Designing a minibinder against a cyclophilin-like domain

The chemical problem at this site was to cover aromatic rings while satisfying the polar groups among them. On the target, a cyclophilin-like domain-containing protein, strands and loops presented tyrosines, phenylalanines and a tryptophan alongside glutamates and serines. Every structure and outcome here came from computer modelling, and none was measured.

Target sequence: MKNVITLSAAAAIVLASCGGDTGSKRLKGGSTVSSEVRIKMSFHNQEVIVKMDDHPTSRDFINQLPLTLTFEDYAGTEKISMLTRRLNTESAPSGFDPAAGDFTYYSPWGNLALFYRDFGYSSGLIKLGHIESGREKLADLNGEVTLQRVETGGGESE

Starting binder, 65 residues: QLSPEKIFLAVQDAEYYTDDEIESIKKRLVKATGNEEAVEELVEAAESGEYDEDELLELAERVVQ

In silico complex, binder last:
Amino acid sequence: MKNVITLSAAAAIVLASCGGDTGSKRLKGGSTVSSEVRIKMSFHNQEVIVKMDDHPTSRDFINQLPLTLTFEDYAGTEKISMLTRRLNTESAPSGFDPAAGDFTYYSPWGNLALFYRDFGYSSGLIKLGHIESGREKLADLNGEVTLQRVETGGGESE
Amino acid sequence: QLSPEKIFLAVQDAEYYTDDEIESIKKRLVKATGNEEAVEELVEAAESGEYDEDELLELAERVVQ
Repeated sequence: MKNVITLSAAAAIVLASCGGDTGSKRLKGGSTVSSEVRIKMSFHNQEVIVKMDDHPTSRDFINQLPLTLTFEDYAGTEKISMLTRRLNTESAPSGFDPAAGDFTYYSPWGNLALFYRDFGYSSGLIKLGHIESGREKLADLNGEVTLQRVETGGGESE
Repeated sequence: QLSPEKIFLAVQDAEYYTDDEIESIKKRLVKATGNEEAVEELVEAAESGEYDEDELLELAERVVQ
């Protein structure tokens, strides 16, 4: 019986820019991304800022930005959006118990989930970050949302 | 707001998930649909790997009434 690994549901178009450039600019120590990465979610004259965790799964998501995704309510507890490409779940914990404000990835289905109410422990759920501002706007988050990295310029001490 | 097609996609790889992930999928589908019995039947069928797409879609349609 052939292995029906049907990636078709999340089959990302390989719009691969074959830019080998992305991996060659390391500062040192191997990591090019600060643990202070924030993303902005923009929708309907509102925005939500998420402080991102730093691990392989969250870095994989950050590297795909900017994105425009469609969010919809799921079960009265969270806003979800399907990703076209599954994230790297290497070394991810087996699950966790999300809290309101958590920005997460549900690996079995390959979707983002932003929680606005408690849900309970979920195997396969991976925390990507937590909302830093705009949490009260999550219940109104529906439809198209742009997600982009917020550059905290290392403004010189001047 | 789940369609039968989305529900089918949510379970199509079930034979490759851990038992804990299967339980997680059941809980999330039941939370969204309220149909515990139909969800359990669908997920167990998908987990077995013995049902074709048409059969799984038929079970998924029962989940959303």

In the starting model, the binder's second helix lay against the target's Tyr74, Tyr106, Pro108, Trp109, Phe119 and Ser123. Its first helix and loops added contacts, and salt bridges reached the target's Glu72 and Glu78. Each variant carried one mutation in the binder and was compared with the parent sequence, meaning the best design up to that point.

1. Arg28Ile, in the second helix, ranked far worse. The arginine had formed a salt bridge with the target's Glu78, lain against Tyr74, Tyr106, Trp109 and Phe119, and hydrogen-bonded to Tyr74 through its own backbone. The variant could not be placed reliably on the target. Isoleucine is short and uncharged, so it probably could neither span those rings nor pair with the acid.

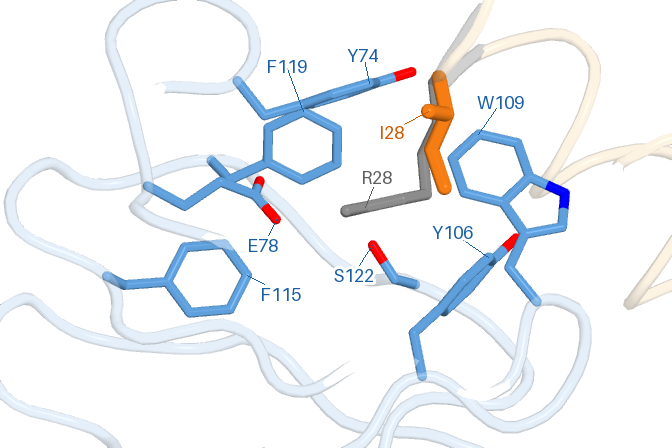
Arg28Ile, laid onto the earlier design's pose near Tyr74, Glu78, Tyr106, Trp109 and Phe119, with the old side chain gray, the new one orange and target residues blue. Dashes in these pictures mark polar contacts in a single prediction; some don't hold up in repeat predictions, and the text doesn't count them.

2. Gln12Ser left the ranking essentially unchanged. Neither glutamine nor serine at this first-helix position kept a steady contact with the target, which probably explained the indifference. Elsewhere, the binder's Glu21 picked up a contact with the target's Ser123, but the parent sequence was retained.

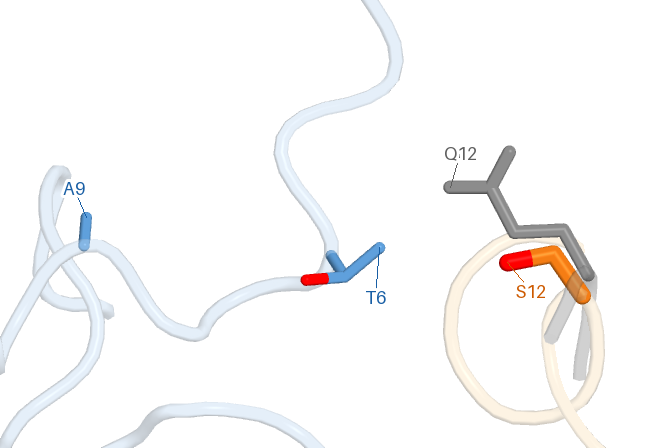
Gln12Ser, shown with the target's Thr6 and Ala9.

3. With Leu29Ala, binding became far less likely, by the model. Leucine in the second helix had rested against the target's Trp109, and the alanine variant had no dependable bound arrangement. Trimming the side chain to a methyl group presumably removed nonpolar surface needed to cover the indole ring.

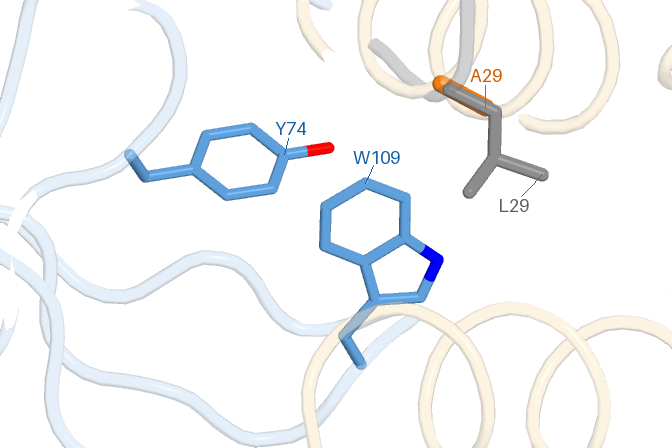
Leu29Ala beside the target's Tyr74 and Trp109.

4. Ala32Ser fell far below the parent sequence. Alanine, further along the same helix, had sat against the target's Tyr74, whereas the position of the serine variant was uncertain. Serine adds only a hydroxyl, but that group may have been costly to bury against a ring, and serine also favors a helix less than alanine does.

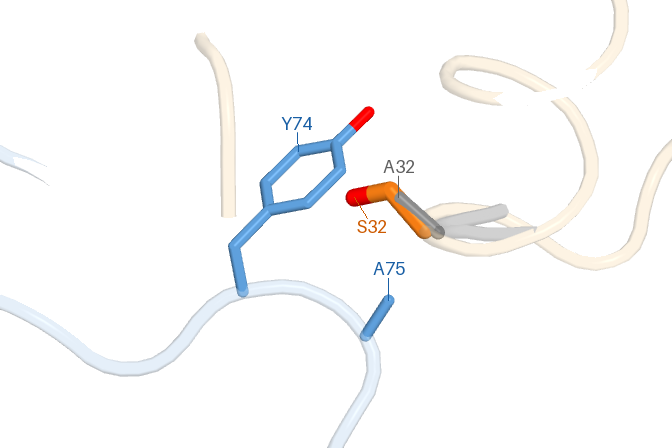
Ala32Ser with the target's Tyr74 and Ala75.

5. Lys31Pro also ranked far worse. Lysine had lain against the target's Phe119, while proline touched Ala75 instead. The rest of the interface shifted: the binder's Leu2 moved from Tyr74 to Trp109, Lys6 replaced Ala10 in making a backbone hydrogen bond to Trp109, and Glu21 met Ser123 as Ser24 lost its bond to that residue's backbone. Proline lacks both lysine's charge and an amide hydrogen, and it may have distorted the second helix.

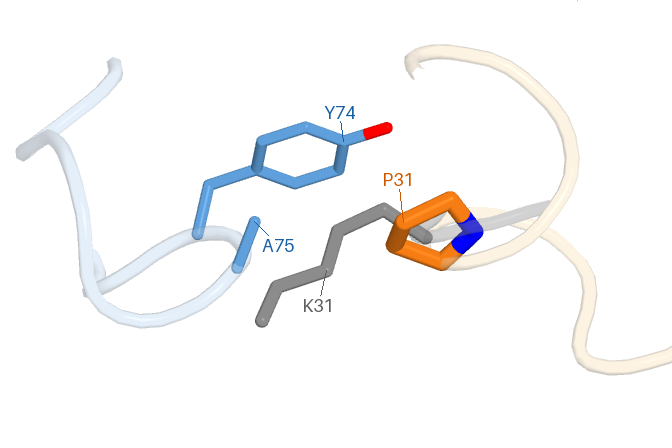
Lys31Pro near the target's Tyr74 and Ala75, with the old binder laid onto the new pose.

6. The model judged Leu29His far less likely to bind. Leucine's contact with the target's Trp109 gave way to a complex with no trustworthy arrangement. Histidine has considerable bulk, but it is flat and polar. Taken with the alanine result, this suggested that the position needed both leucine's size and its nonpolar character.

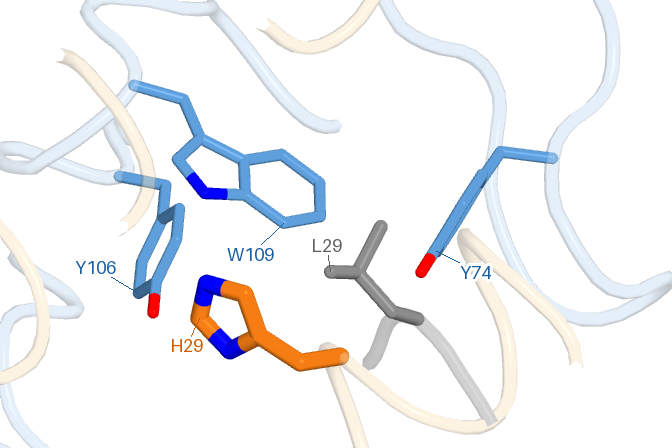
Leu29His among the target's Tyr74, Tyr106 and Trp109.

7. Leu2Phe, in the loop at the binder's N terminus, ranked worse. Both leucine and phenylalanine leaned on the target's Tyr74, so the contacts did not explain the decline. Offering one aromatic ring to another brought no predicted advantage here.

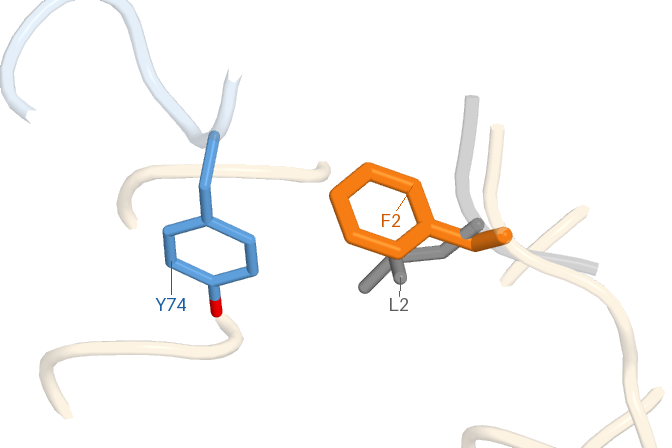
Leu2Phe next to the target's Tyr74.

8. For Lys31Glu, the ranking dropped a long way. Lysine's hydrocarbon stem had covered part of the target's Phe119, and with glutamate the model could not settle on a binding mode. The mutation shortened that stem and reversed the charge near a site that already carried acids, and either change could have contributed.

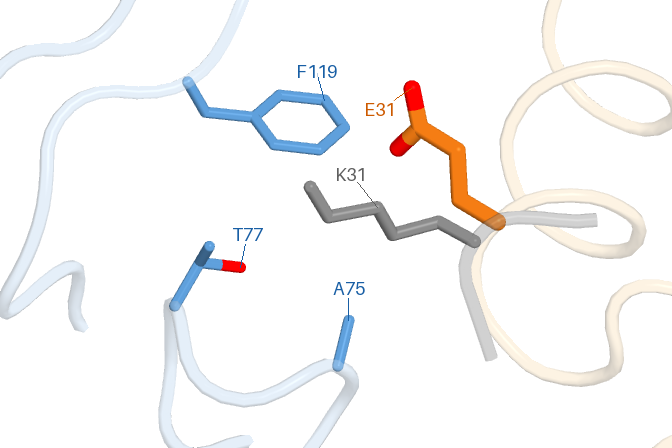
Lys31Glu with the target's Ala75, Thr77 and Phe119.

9. Ile25Leu was far less likely to bind, by the model. Isoleucine in the second helix had fitted against the target's Pro108 and Trp109, with its backbone hydrogen-bonded to Tyr106. The leucine variant found no convincing placement. Because the two residues are isomers, the result pointed to shape: moving the branch one carbon outward apparently spoiled a close fit.

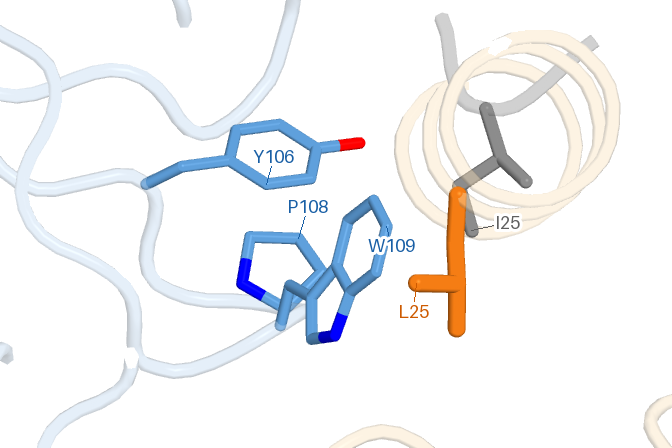
Ile25Leu beside the target's Tyr106, Pro108 and Trp109.

10. Ala10Val, in the first helix, ranked far worse. Alanine had touched the target's Trp109 and hydrogen-bonded to it through the binder's backbone. Valine kept the touch but lost the bond. Its branch lies right next to the main chain, where it may have crowded the tryptophan out of hydrogen-bonding position.

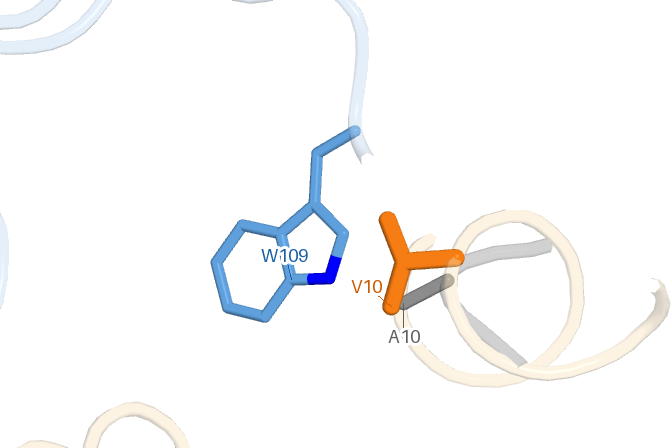
Ala10Val against the target's Trp109.

11. Glu21Lys made predicted binding far less likely. Glutamate, early in the second helix, had rested on the target's Pro108, and the lysine variant could not be docked with confidence. There had been no salt bridge to the target to lose, so the contacts gave little explanation. A positive charge may have been unwelcome near the helix's N-terminal end.

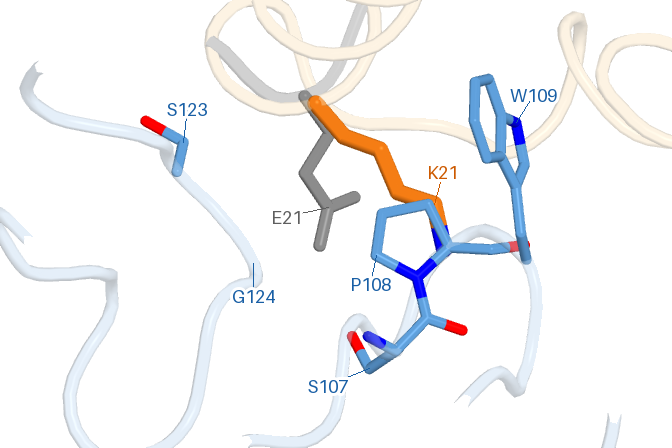
Glu21Lys, laid onto the earlier design's pose near the target's Pro108, Trp109 and Ser123.

12. Glu21Ser likewise ranked far below the parent sequence. Where glutamate had met the target's Pro108, serine left the whole placement in doubt. Since serine is neutral, an added positive charge could not account for both results at this position. It may simply have been too small to cover the neighboring target loops.

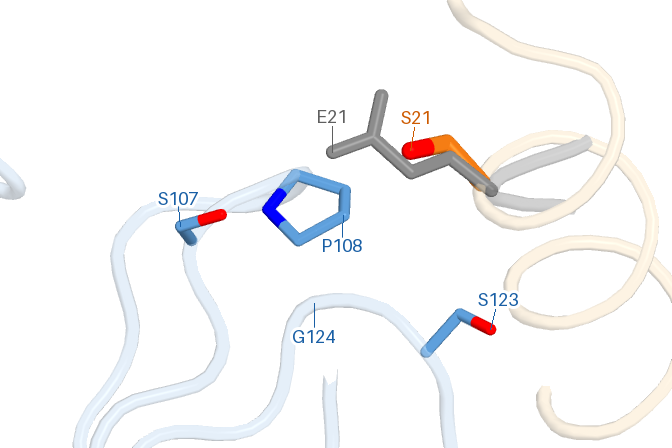
Glu21Ser, laid onto the earlier design's pose near the target's Ser107, Pro108, Ser123 and Gly124.

13. Ala10Lys ranked far better and became the new parent sequence. Like alanine, lysine touched the target's Trp109 and made the backbone hydrogen bond, while the binder's Arg28 stopped resting on Tyr74. These contacts did not by themselves explain so large a gain. One plausible reading was that lysine, unbranched where valine is branched, left room for the bond while laying a longer hydrocarbon stem along the indole.

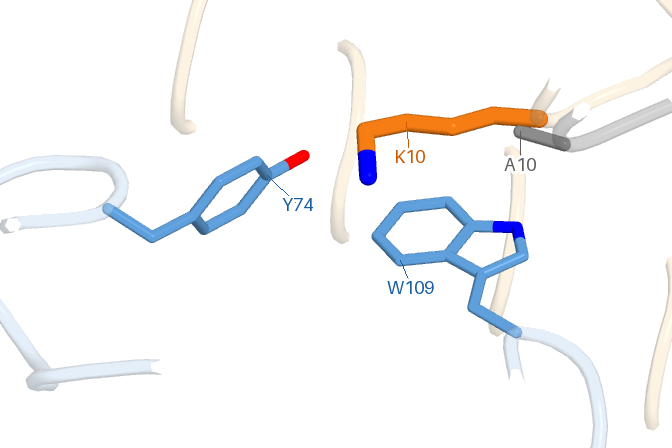
Ala10Lys with the target's Tyr74 and Trp109.

14. Ala32Leu ranked worse than this new parent sequence. Alanine had nestled against the target's Tyr74 and Ala75, but leucine reached only Tyr74. The binder's Leu2 lost Tyr74 and Lys6 lost its salt bridge to Glu72, although Arg28 regained Tyr74 and Glu21 touched Ser123. The extra bulk seemed to have nudged the binder aside. Together with the serine result, this suggested a spot suited to something small and nonpolar.

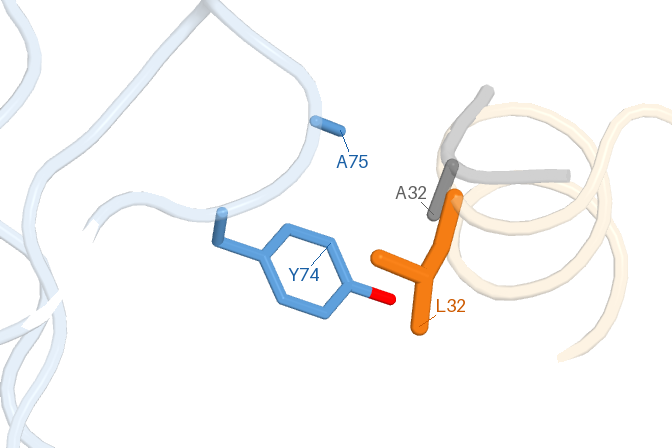
Ala32Leu beside the target's Tyr74 and Ala75.

15. Lys31Glu, now made with Lys10 in place, was again far less likely to bind, by the model. This time the complex could be inspected: glutamate kept lysine's contacts with the target's Ala75 and Phe119 and added Thr77. Touching more of the target therefore did not help, which made the reversed charge a likelier cause than lost packing.

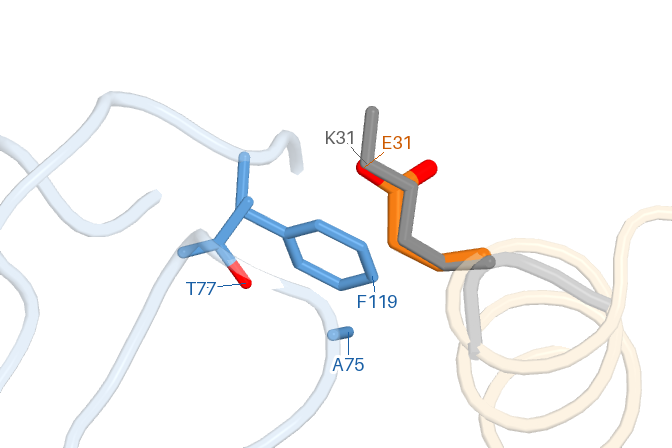
Lys31Glu near the target's Ala75, Thr77 and Phe119.

16. Arg28Asn ranked far worse. In the parent sequence, arginine paired with the target's Glu78, lay against Tyr106, Trp109 and Phe119, and kept its backbone bond to Tyr74. With asparagine, no reliable complex emerged. A polar replacement had now fared as poorly as a nonpolar one, suggesting that arginine's reach and positive charge were what mattered.

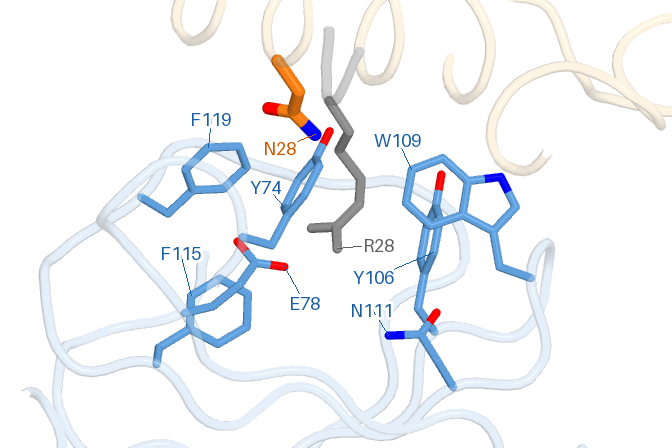
Arg28Asn among the target's Tyr74, Glu78, Tyr106, Trp109 and Phe119.

17. Glu21Leu ranked better and was carried forward with Lys10 as the parent sequence. Glutamate had touched the target's Pro108, whereas leucine settled against Ser123. Evidently the negative charge was dispensable, at least in this background. A medium-sized, helix-favoring, nonpolar side chain may have covered this loop at little cost in lost hydration, which neither charged lysine nor small serine could offer.

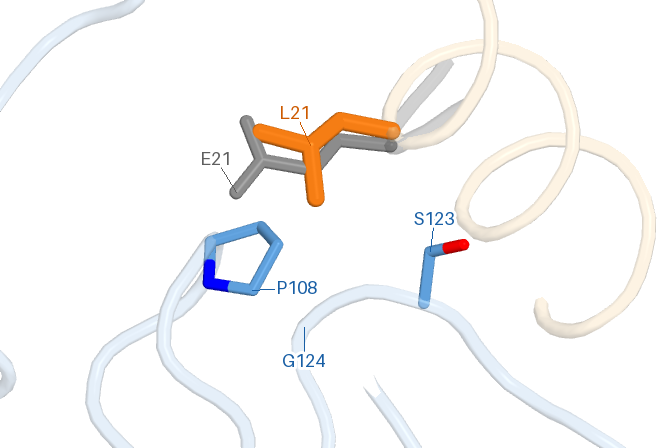
Glu21Leu with the target's Pro108, Ser123 and Gly124.

18. With Ser24Asn, in the second helix, the model found binding less likely. Serine had hydrogen-bonded to the target's Tyr106 and to the backbone of Ser123, against which it also rested. Asparagine touched and bonded to Tyr106 and Ser122 instead, and the binder's Ile25 lost its backbone bond to Tyr106. The larger amide found partners of its own but appeared to disturb a network that suited a compact hydroxyl.

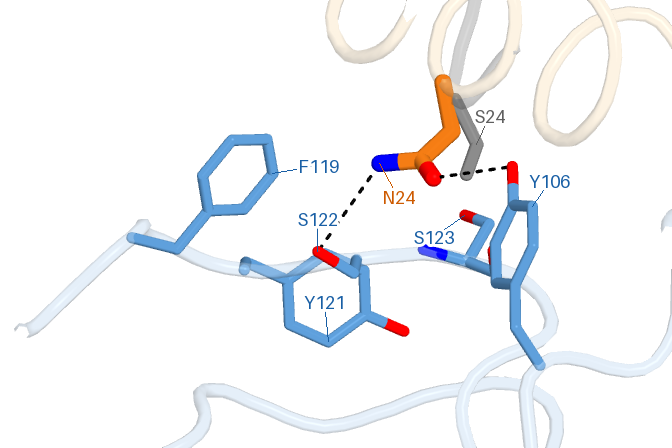
Ser24Asn among the target's Tyr106, Ser122 and Ser123.

19. Lys10Ala, which restored the original residue while keeping Leu21, ranked far worse. Alanine still touched the target's Trp109 but lacked lysine's backbone hydrogen bond, and the binder's Ile25 lost contact with the same ring. Alanine had made that bond in the starting design, so lysine was not strictly required for it. The longer side chain more probably steadied the packing around the tryptophan, and Lys10 stayed.

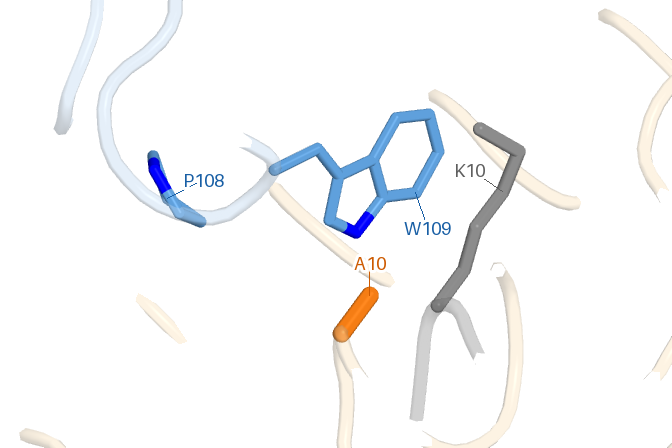
Lys10Ala beside the target's Pro108 and Trp109.

The best design overall carried Ala10Lys and Glu21Leu. It ranked far better than the starting binder, and its interface was predicted with confidence.

Final sequence: QLSPEKIFLKVQDAEYYTDDLIESIKKRLVKATGNEEAVEELVEAAESGEYDEDELLELAERVVQ

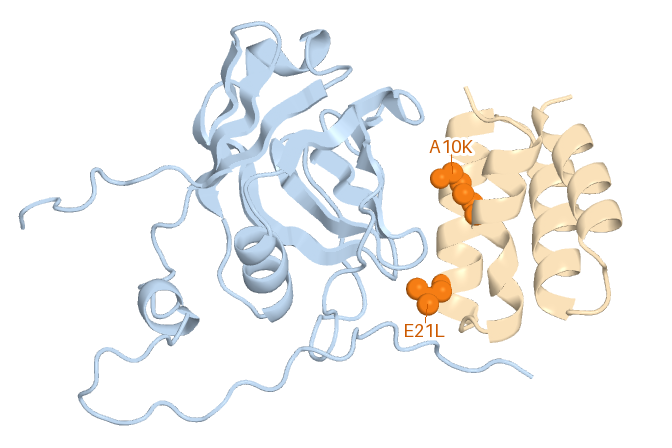
The whole final complex, with the target pale blue, the binder pale orange and the side chains that differ from the start shown as orange spheres.

What the predictions favored against this target was a helix fitted closely to the aromatic patch. At its center they favored the binder's Arg28, long enough to lie among the rings and charged to pair with the target's Glu78. Around the target's Trp109 they favored a long, unbranched lysine at binder position 10, isoleucine at 25 and leucine at 29. Toward the target's Tyr106 and Ser123 they favored a small hydroxyl at position 24, with leucine at 21 beside it. At the other end of the helix, they preferred lysine at 31 against Ala75 and Phe119, and alanine at 32 against Tyr74 and Ala75, with Leu2 also covering Tyr74. The binder's Tyr17 and Lys27 hydrogen-bonded to the backbones of the target's Pro108 and Tyr121, respectively, but their importance was untested.

The predictions disfavored shorter, uncharged residues at binder position 28, an acid or proline at 31, and small or polar residues at 29. They also argued against valine or alanine at 10, lysine or serine at 21, extra bulk at 2, 24 or 32, and a hydroxyl at 32. At position 25, even exchanging isoleucine for its isomer carried a large predicted cost, so the shape of a side chain deserved as much attention as its chemistry.